The target is a DUF4313 domain-containing protein from Bacteroidales, possibly a single domain of it: MIQTIYKGTDLVFNIKLEDKDGIPFRVRNTSEFILRLYTTNPAEFIECSFKDGDLTGIIEEDRIDKAVINSSDLDKLQSGLIYYSYSFKSPNAMFNDAYYDEVVKGQTNYYLK

The starting design is an 89-residue minibinder: SEDDGGVEVEVDLDVERLPDGRFRVRTRVEFLGGPNDPRAQARAQARLLRREARRFRREEAPGDPALAAFVRRMERDLEAFSYRLELSQ

Modelled complex:
């Protein structure tokens, strides 16, 4: 079900990452995490990241990570369905002899007005 | 690259054996259409990854027994390479 989000205020998303068993893990437990959000033009995106030990646009709360998008950044996007692209790098816990790099693209259930 | 259970998804897989004997697995997943349902998406992704792993083993891994063995293990346990992101307010 599509939900509408309105410009004019900050946008906060809970970030929930899960492994194959449905066990949650935190952004800081990856070696790198990059989330991009966009609407009509994938070249015009908002980025939230964990790189080189630094969080940008991500707040760590006690039990959950949050992506925080300032209203000024949100105002730069055209109205439309919000899409995501995320990537992360992490050792695969089941395959300790492998490095795992994943990139996933898709859409959210949020429409930006 | 084809519809699977109503989910339209493309999956690319590359596996490289590194000089130190470890492996690098790179996956690229794009959900193009169909139900935005995490379980349906996970099933479609897993089916396509398994197909890509079988193709990779047949076409890219001959002559490298360690790589072939790793990819066979990966085929058996493909859900181990499935991570999910959920964004919610």
């Amino acid at each position: 079900m599509i939900q509408t989000i309105y410009k004019g205020t900050d946008l906060v998303f809970n970030i929930k990452l899960e492994d194959k068993d449905g066990i949650p893990f935190r952004v800081r437990n990856t070696s790198e995490f990059i989330l991009r959000l966009y609407t009509t033009n994938p070249a015009e995106f908002i980025e939230c990241s964990f790189k080189d030990g630094d969080l940008t646009g991500i707040i760590e709360e006690d039990r959950i990570d949050k992506a925080v998008i300032n209203s000024s950044d949100l105002d730069k996007l055209q109205s439309g369905l919000i899409y995501y692209s995320y990537s992360f790098k992490s050792p695969n816990a089941m395959f300790n002899d492998a490095y795992y790099d994943e990139v996933v693209k898709g859409q959210t259930n949020y429409y930006l007005k | 690259s084809e519809d699977d259970g109503g989910v339209e998804v493309e999956v690319d897989l590359d596996v490289e054996r590194l000089p130190d004997g470890r492996f690098r697995v790179r996956t690229r997943v794009e959900f193009l259409g169909g139900p935005n349902d995490p379980r349906a998406q996970a099933r479609a992704q897993a089916r396509l990854l398994r197909r890509e792993a079988r193709r990779f083993r047949r076409e890219e891994a001959p002559g490298d027994p360690a790589l072939a063995a790793f990819v066979r293990r990966m085929e058996r346990d493909l859900e181990a390479f499935s991570y999910r992101l959920e964004l919610s307010q």

The site offers two exposed strand edges. The binder's second strand pairs with target residues D97 to K105, and its third strand with target N14 to E18. Its second helix and the following loop cover a largely aromatic patch that includes target F25, F88, M94, F95 and Y100. All structures here are computer models, and all outcomes are predictions drawn from them rather than measurements. Each candidate is built on the running best, initially the starting design, and residues belong to the binder unless marked as the target's.

The first candidate, E30W+R73F, ranks about the same as the start. On the second strand, W30 lies against target K105 as the glutamate did. On the second helix, F73 gives up a salt bridge to target D97 and contact with target F95, touching target N96 instead. Neither swap is kept.

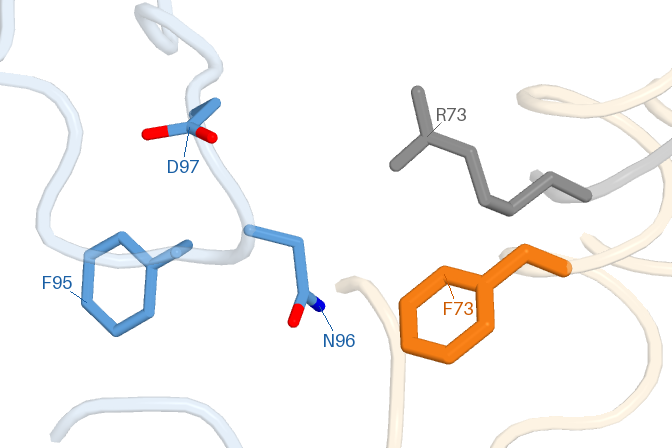
R73F beside target F95, N96 and D97, with the old side chain in gray, the new one in orange and target residues in blue. These views use one predicted model apiece and draw its polar contacts as dashes; the discussion ignores those that don't recur across predictions.

S82V ranks better and becomes the running best. This loop position only grazes target D19 and K20 with either side chain, but nearby R84 gains a hydrogen bond to the backbone of target D19. Valine favors an extended backbone, so it may help set up the third strand.

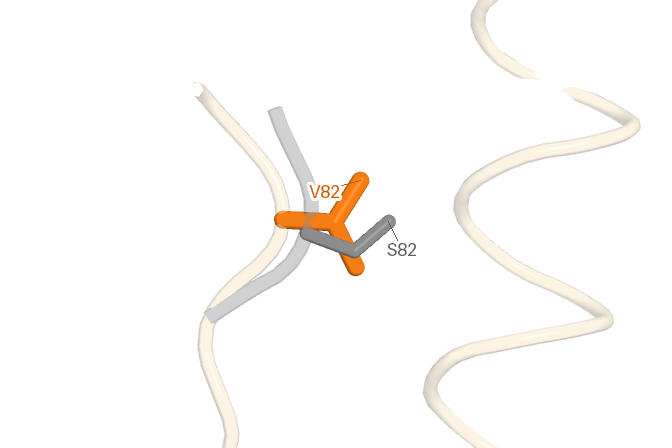
S82V, with no target residue close enough to be drawn.

F23V+D77R ranks worse and is dropped. V23 preserves the second strand's backbone hydrogen bonds to target D97 and Y99, while R77 in the loop reaches target M94 as well as F95. These contacts do not explain the decline, and neither swap can be singled out.

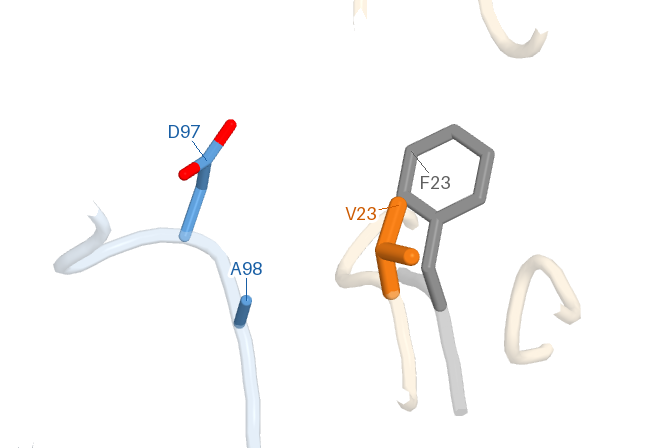
F23V near target D97 and A98.

With L48V+L85N, the design ranks better, and both swaps join S82V in the running best. Position 48, in the first helix, has no stable target contact before or after. On the third strand, N85 stays against target Y86 and trades leucine's contact with target L17 for a hydrogen bond to target Y84. L87 also settles against that tyrosine, leaving target F13 and L35. An amide plausibly suits the tyrosine hydroxyl, although V48 could contribute through the binder's fold.

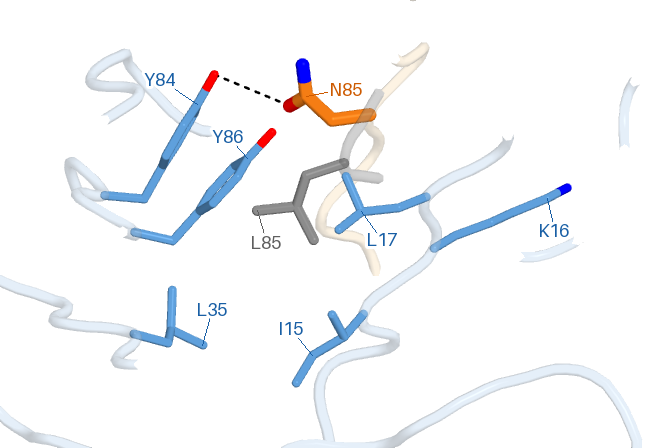
L85N among target I15, L17, L35, Y84 and Y86.

T27L leaves the ranking essentially unchanged and is not kept. Threonine on the second strand touches and hydrogen-bonds to target Y100, whereas leucine leans on target E102. Backbone pairing with target D101 and V103 survives, which may be what matters most here.

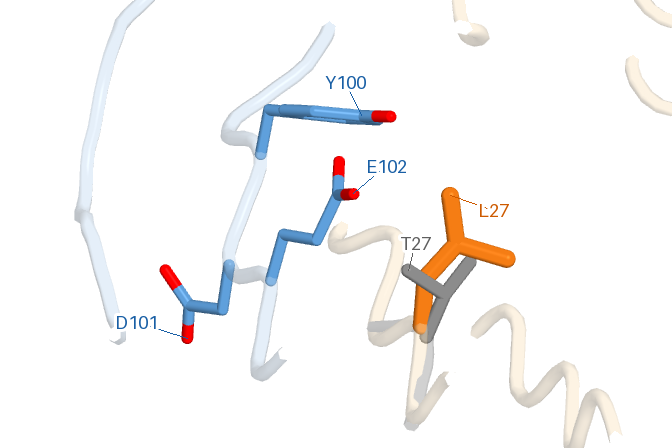
T27L beside target Y100, D101 and E102.

The pair V25F+T27N ranks worse. Both new residues retain their backbone pairing and contact with target Y100, and N27 still hydrogen-bonds to it. Farther along the strand, however, R22 and F23 lose their hold on target D97. The bulkier F25 may displace this end of the strand, but its effect cannot be separated from that of N27.

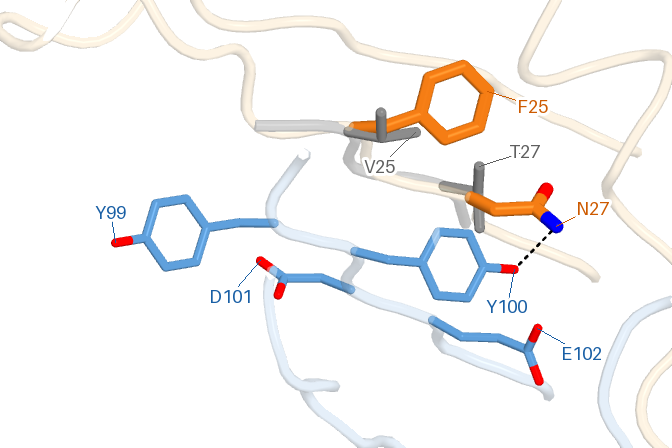
V25F+T27N along target Y99 to E102.

R22V+R73P ranks far worse. V22 still touches target Y99 but lacks arginine's hydrogen bond to it and its contact with target D97. P73 loses both target F95 and the salt bridge to target D97. The binder shifts, also breaking third-strand links to target E18 and Y84. Proline has no backbone NH and may distort the helix, though either swap could be costly.

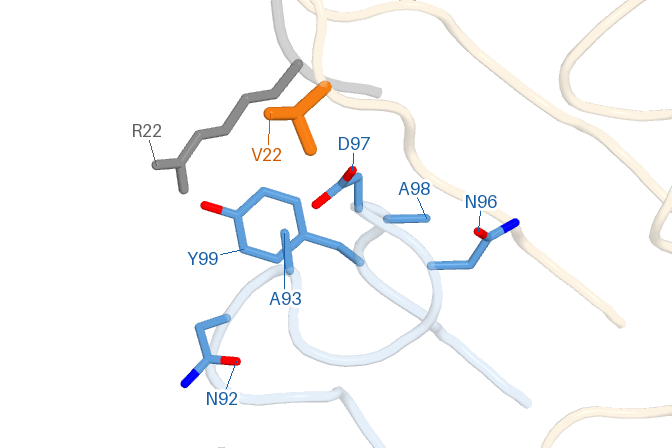
R22V near target N96, D97, A98 and Y99.

E16T+F31Y ranks about level with the running best, which stands. Position 16 on the first strand makes no lasting target contact in either form. Y31, like phenylalanine, rests on target V104 and pairs with the backbone of target K105, so the added hydroxyl appears tolerated.

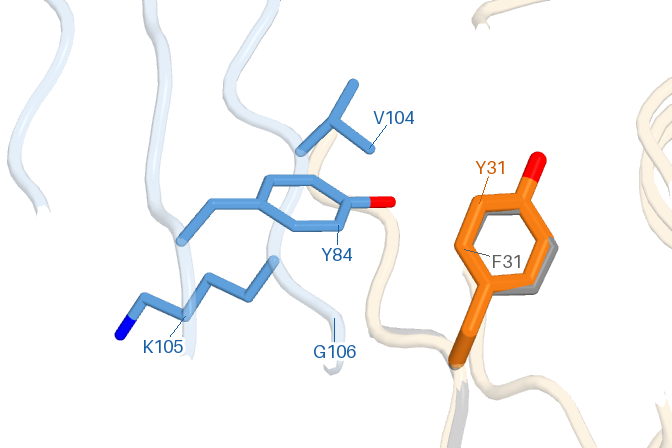
F31Y beside target Y84, V104, K105 and G106.

The candidate F23I+S88E ranks far worse. Beforehand, F23 pairs with the backbone of target D97 and Y99, and S88 with that of target N14, so both pairing strands are altered. The variant cannot be placed reliably on the target, leaving no new contacts to interpret.

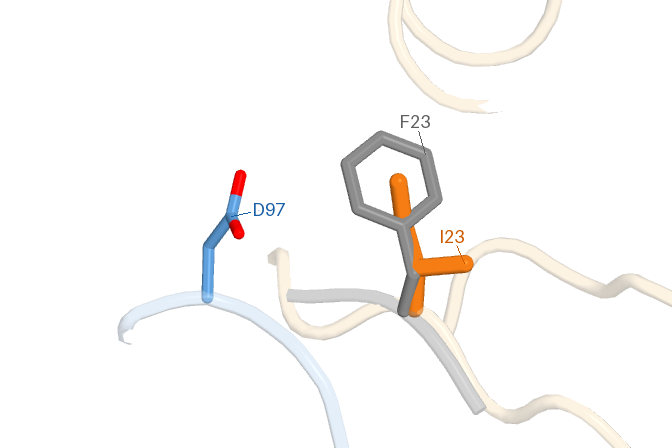
F23I near target D97, with the variant laid onto the earlier design's pose.

A80M+Q89G makes little difference to the ranking and is set aside. M80 turns a glancing loop contact into packing against target M94. At the binder's C terminus, G89 loses packing against target L11 and Y110 but retains a backbone hydrogen bond to the latter. The effects may cancel, or both may be small.

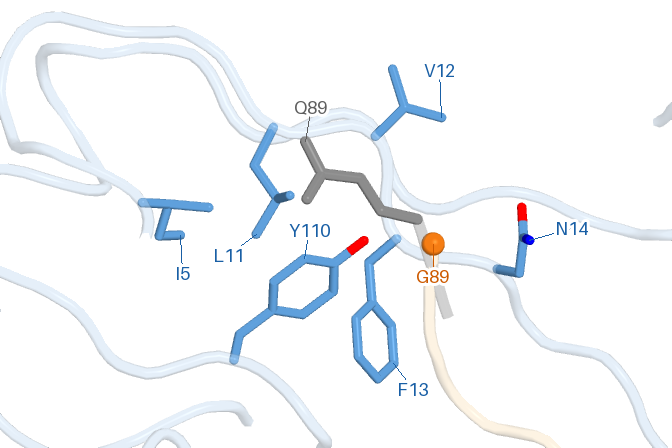
Q89G among target I5, L11, F13 and Y110.

D77G ranks about the same and is not carried forward. Aspartate lies against target F95, which glycine scarcely reaches. A carboxylate is a poor partner for a nonpolar ring, so there is probably little to lose.

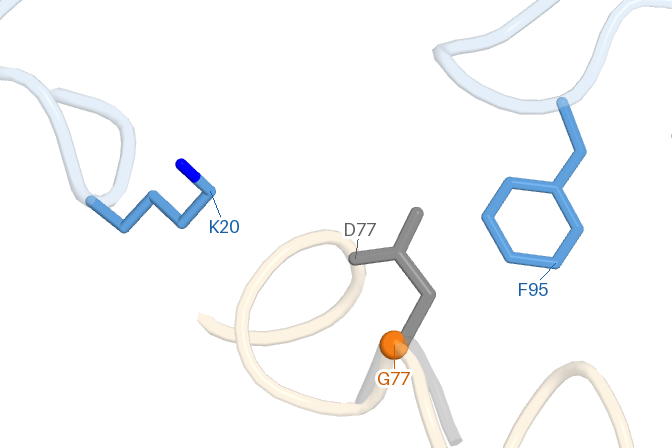
D77G near target K20 and F95.

For T27I, the ranking holds steady and the running best stays. Like leucine, isoleucine exchanges the contacts with target Y100 for one with target E102 while preserving backbone pairing. Threonine's hydroxyl again looks dispensable.

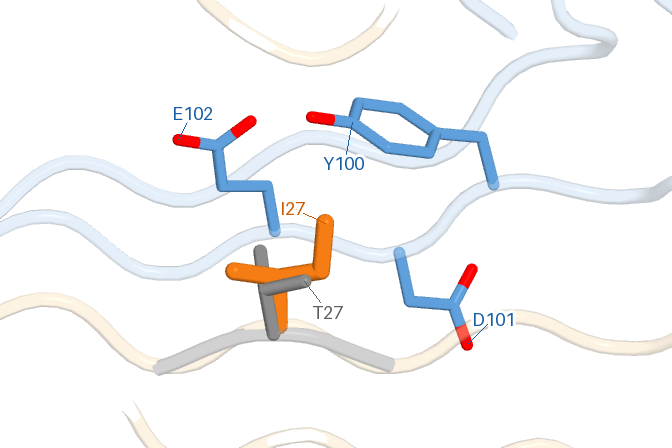
T27I beside target Y100, D101 and E102.

R22P+F23N ranks far worse. The original residues hold target D97 and Y99 through side-chain and backbone contacts, whereas the variant has no dependable placement. Proline fits poorly in a regular strand, and asparagine removes a large hydrophobic group, so either could undermine this segment.

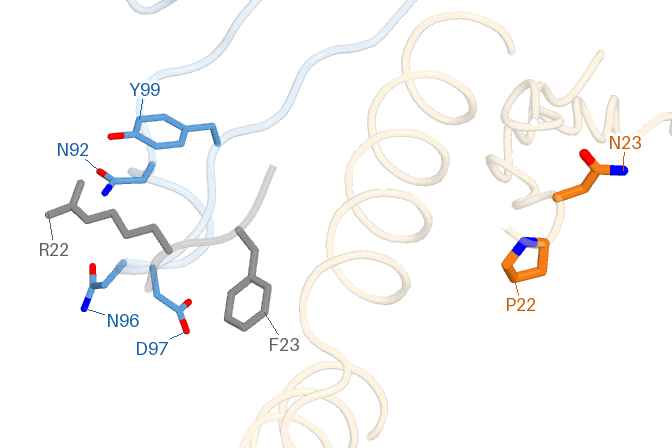
R22P+F23N near target N92, N96, D97 and Y99, with the variant laid onto the earlier design's pose.

L18D+T27I ranks on a par with the running best and is not adopted. D18 on the first strand no longer touches target Y99, and I27 again moves from target Y100 to E102. R22 also loses target Y99, and R24 its salt bridge to target D101. These side-chain contacts seem less important than their appearance suggests.

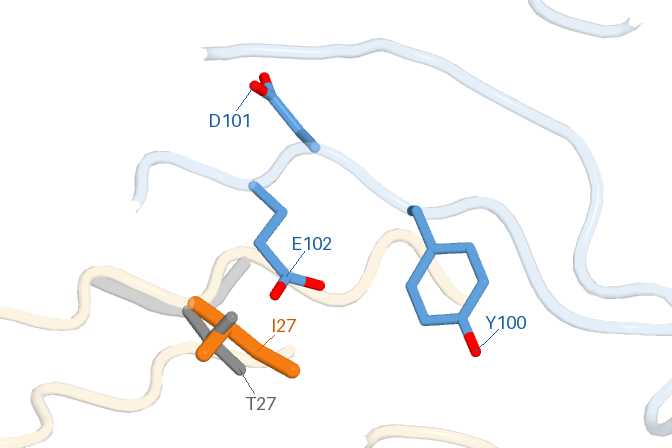
T27I with target Y100, D101 and E102.

Y83M ranks worse. The loop tyrosine spans target D19, F25, F88 and M94, while methionine reaches only the two phenylalanines. On the helix, F70 and R73 also lose contact with target F95. A broad, rigid ring probably fills this patch better than a flexible chain does.

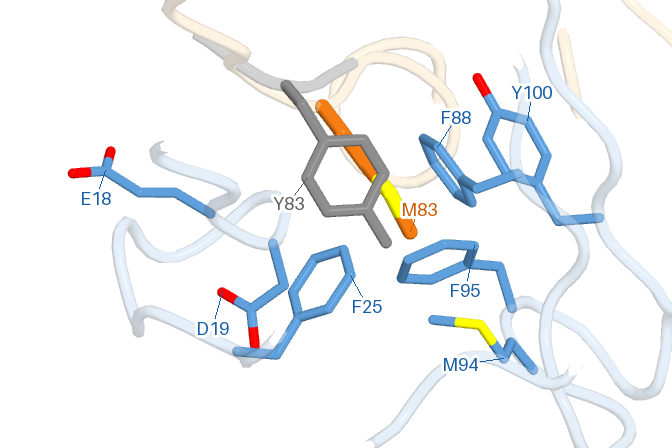
Y83M among target D19, F25, F88, M94 and F95.

Combining T27L+R84E gives a design that ranks worse. L27 behaves as before. On the third strand, E84 retains backbone pairing with target E18, but a salt bridge gives way to two neighboring negative charges. Since T27L alone is neutral, R84E is the likely cause, presumably through repulsion.

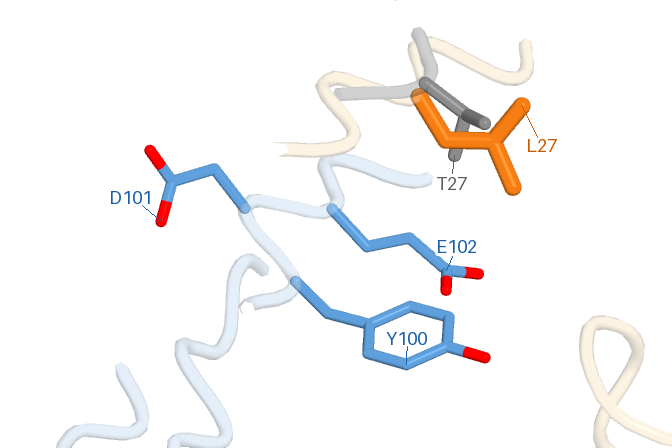
T27L with target Y100, D101 and E102.

R28Q ranks worse. Arginine on the second strand sits near the like-charged target K105, and glutamine removes that apparent conflict while just brushing target V103. Elsewhere, F70 loses target F95 and N85 its hydrogen bond to target Y84. The local contacts do not account for the result, a reminder that relieving an apparent repulsion need not help.

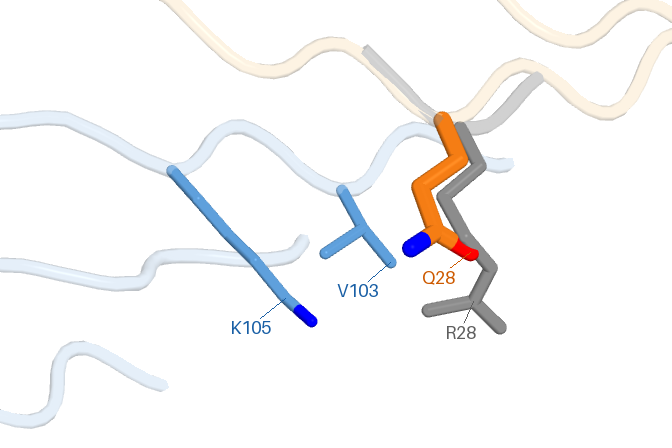
R28Q beside target V103 and K105.

With R73S, the design ranks worse. Serine hydrogen-bonds to target N96 but gives up target F95 and the salt bridge to target D97. In the loop, F81 loses target Y100 and Y83 loses target F25. Because phenylalanine at 73 is tolerated alongside E30W, the loss of bulk may matter more than the loss of charge.

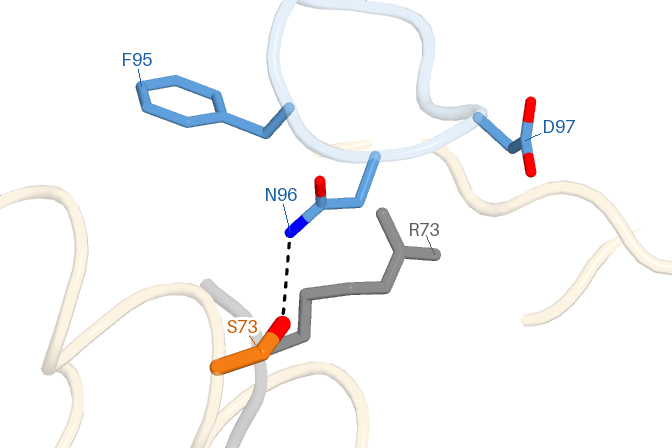
R73S beside target F95, N96 and D97.

F23K ranks far worse. Phenylalanine's backbone pairs with target D97 and Y99, and lysine could in principle do likewise, yet no reliable complex emerges. The ring may instead support the binder's own fold and hold the strand in place. That inference fits the poorer rankings of the candidates carrying valine, isoleucine or asparagine here, although only lysine is tested alone.

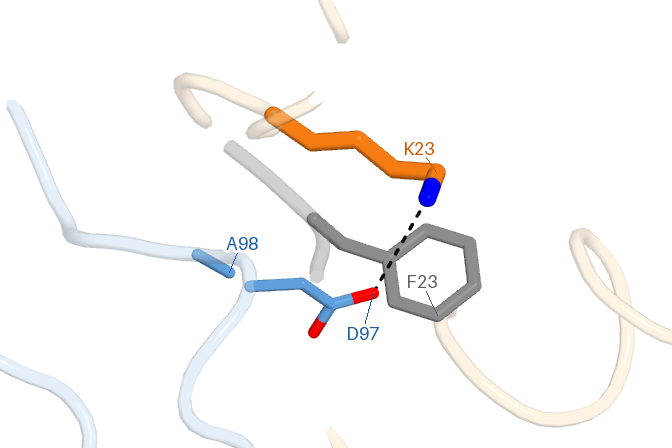
F23K near target D97 and A98.

The best design overall carries L48V+S82V+L85N and ranks far better than the start, with a confidently predicted interface: SEDDGGVEVEVDLDVERLPDGRFRVRTRVEFLGGPNDPRAQARAQARVLRREARRFRREEAPGDPALAAFVRRMERDLEAFVYRNELSQ

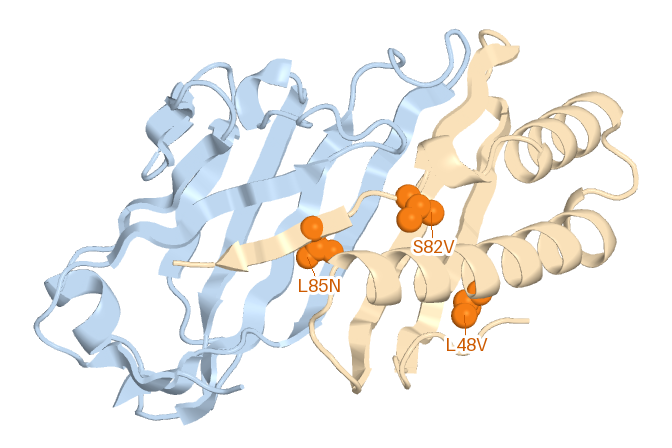
The whole final complex, with the target in pale blue, the binder in pale orange and the side chains that differ from the start as orange spheres.

For this target, the predictions favor a binder that pairs with both strand edges, through positions 23 to 31 and 84 to 88, and covers the aromatic patch. They favor phenylalanine at 23, tyrosine at 83 against target F25 and F88, a large side chain at 73 near target F95 to D97, and arginine at 84 opposite target E18. Valine at 82 and arginine at 28 are preferred for less obvious reasons, and asparagine at 85, facing target Y84, is supported only together with V48.

Positions 27 and 77 tolerate the single swaps tried, and 16, 18, 30, 31, 80 and 89 tolerate change within pairs. The predictions argue against replacing F23, trading the ring at 83 for methionine, shrinking 73 to serine or placing an acid at 84. With less certainty, since the evidence comes from paired swaps, they also disfavor extra bulk at 25 and proline at 22 or 73.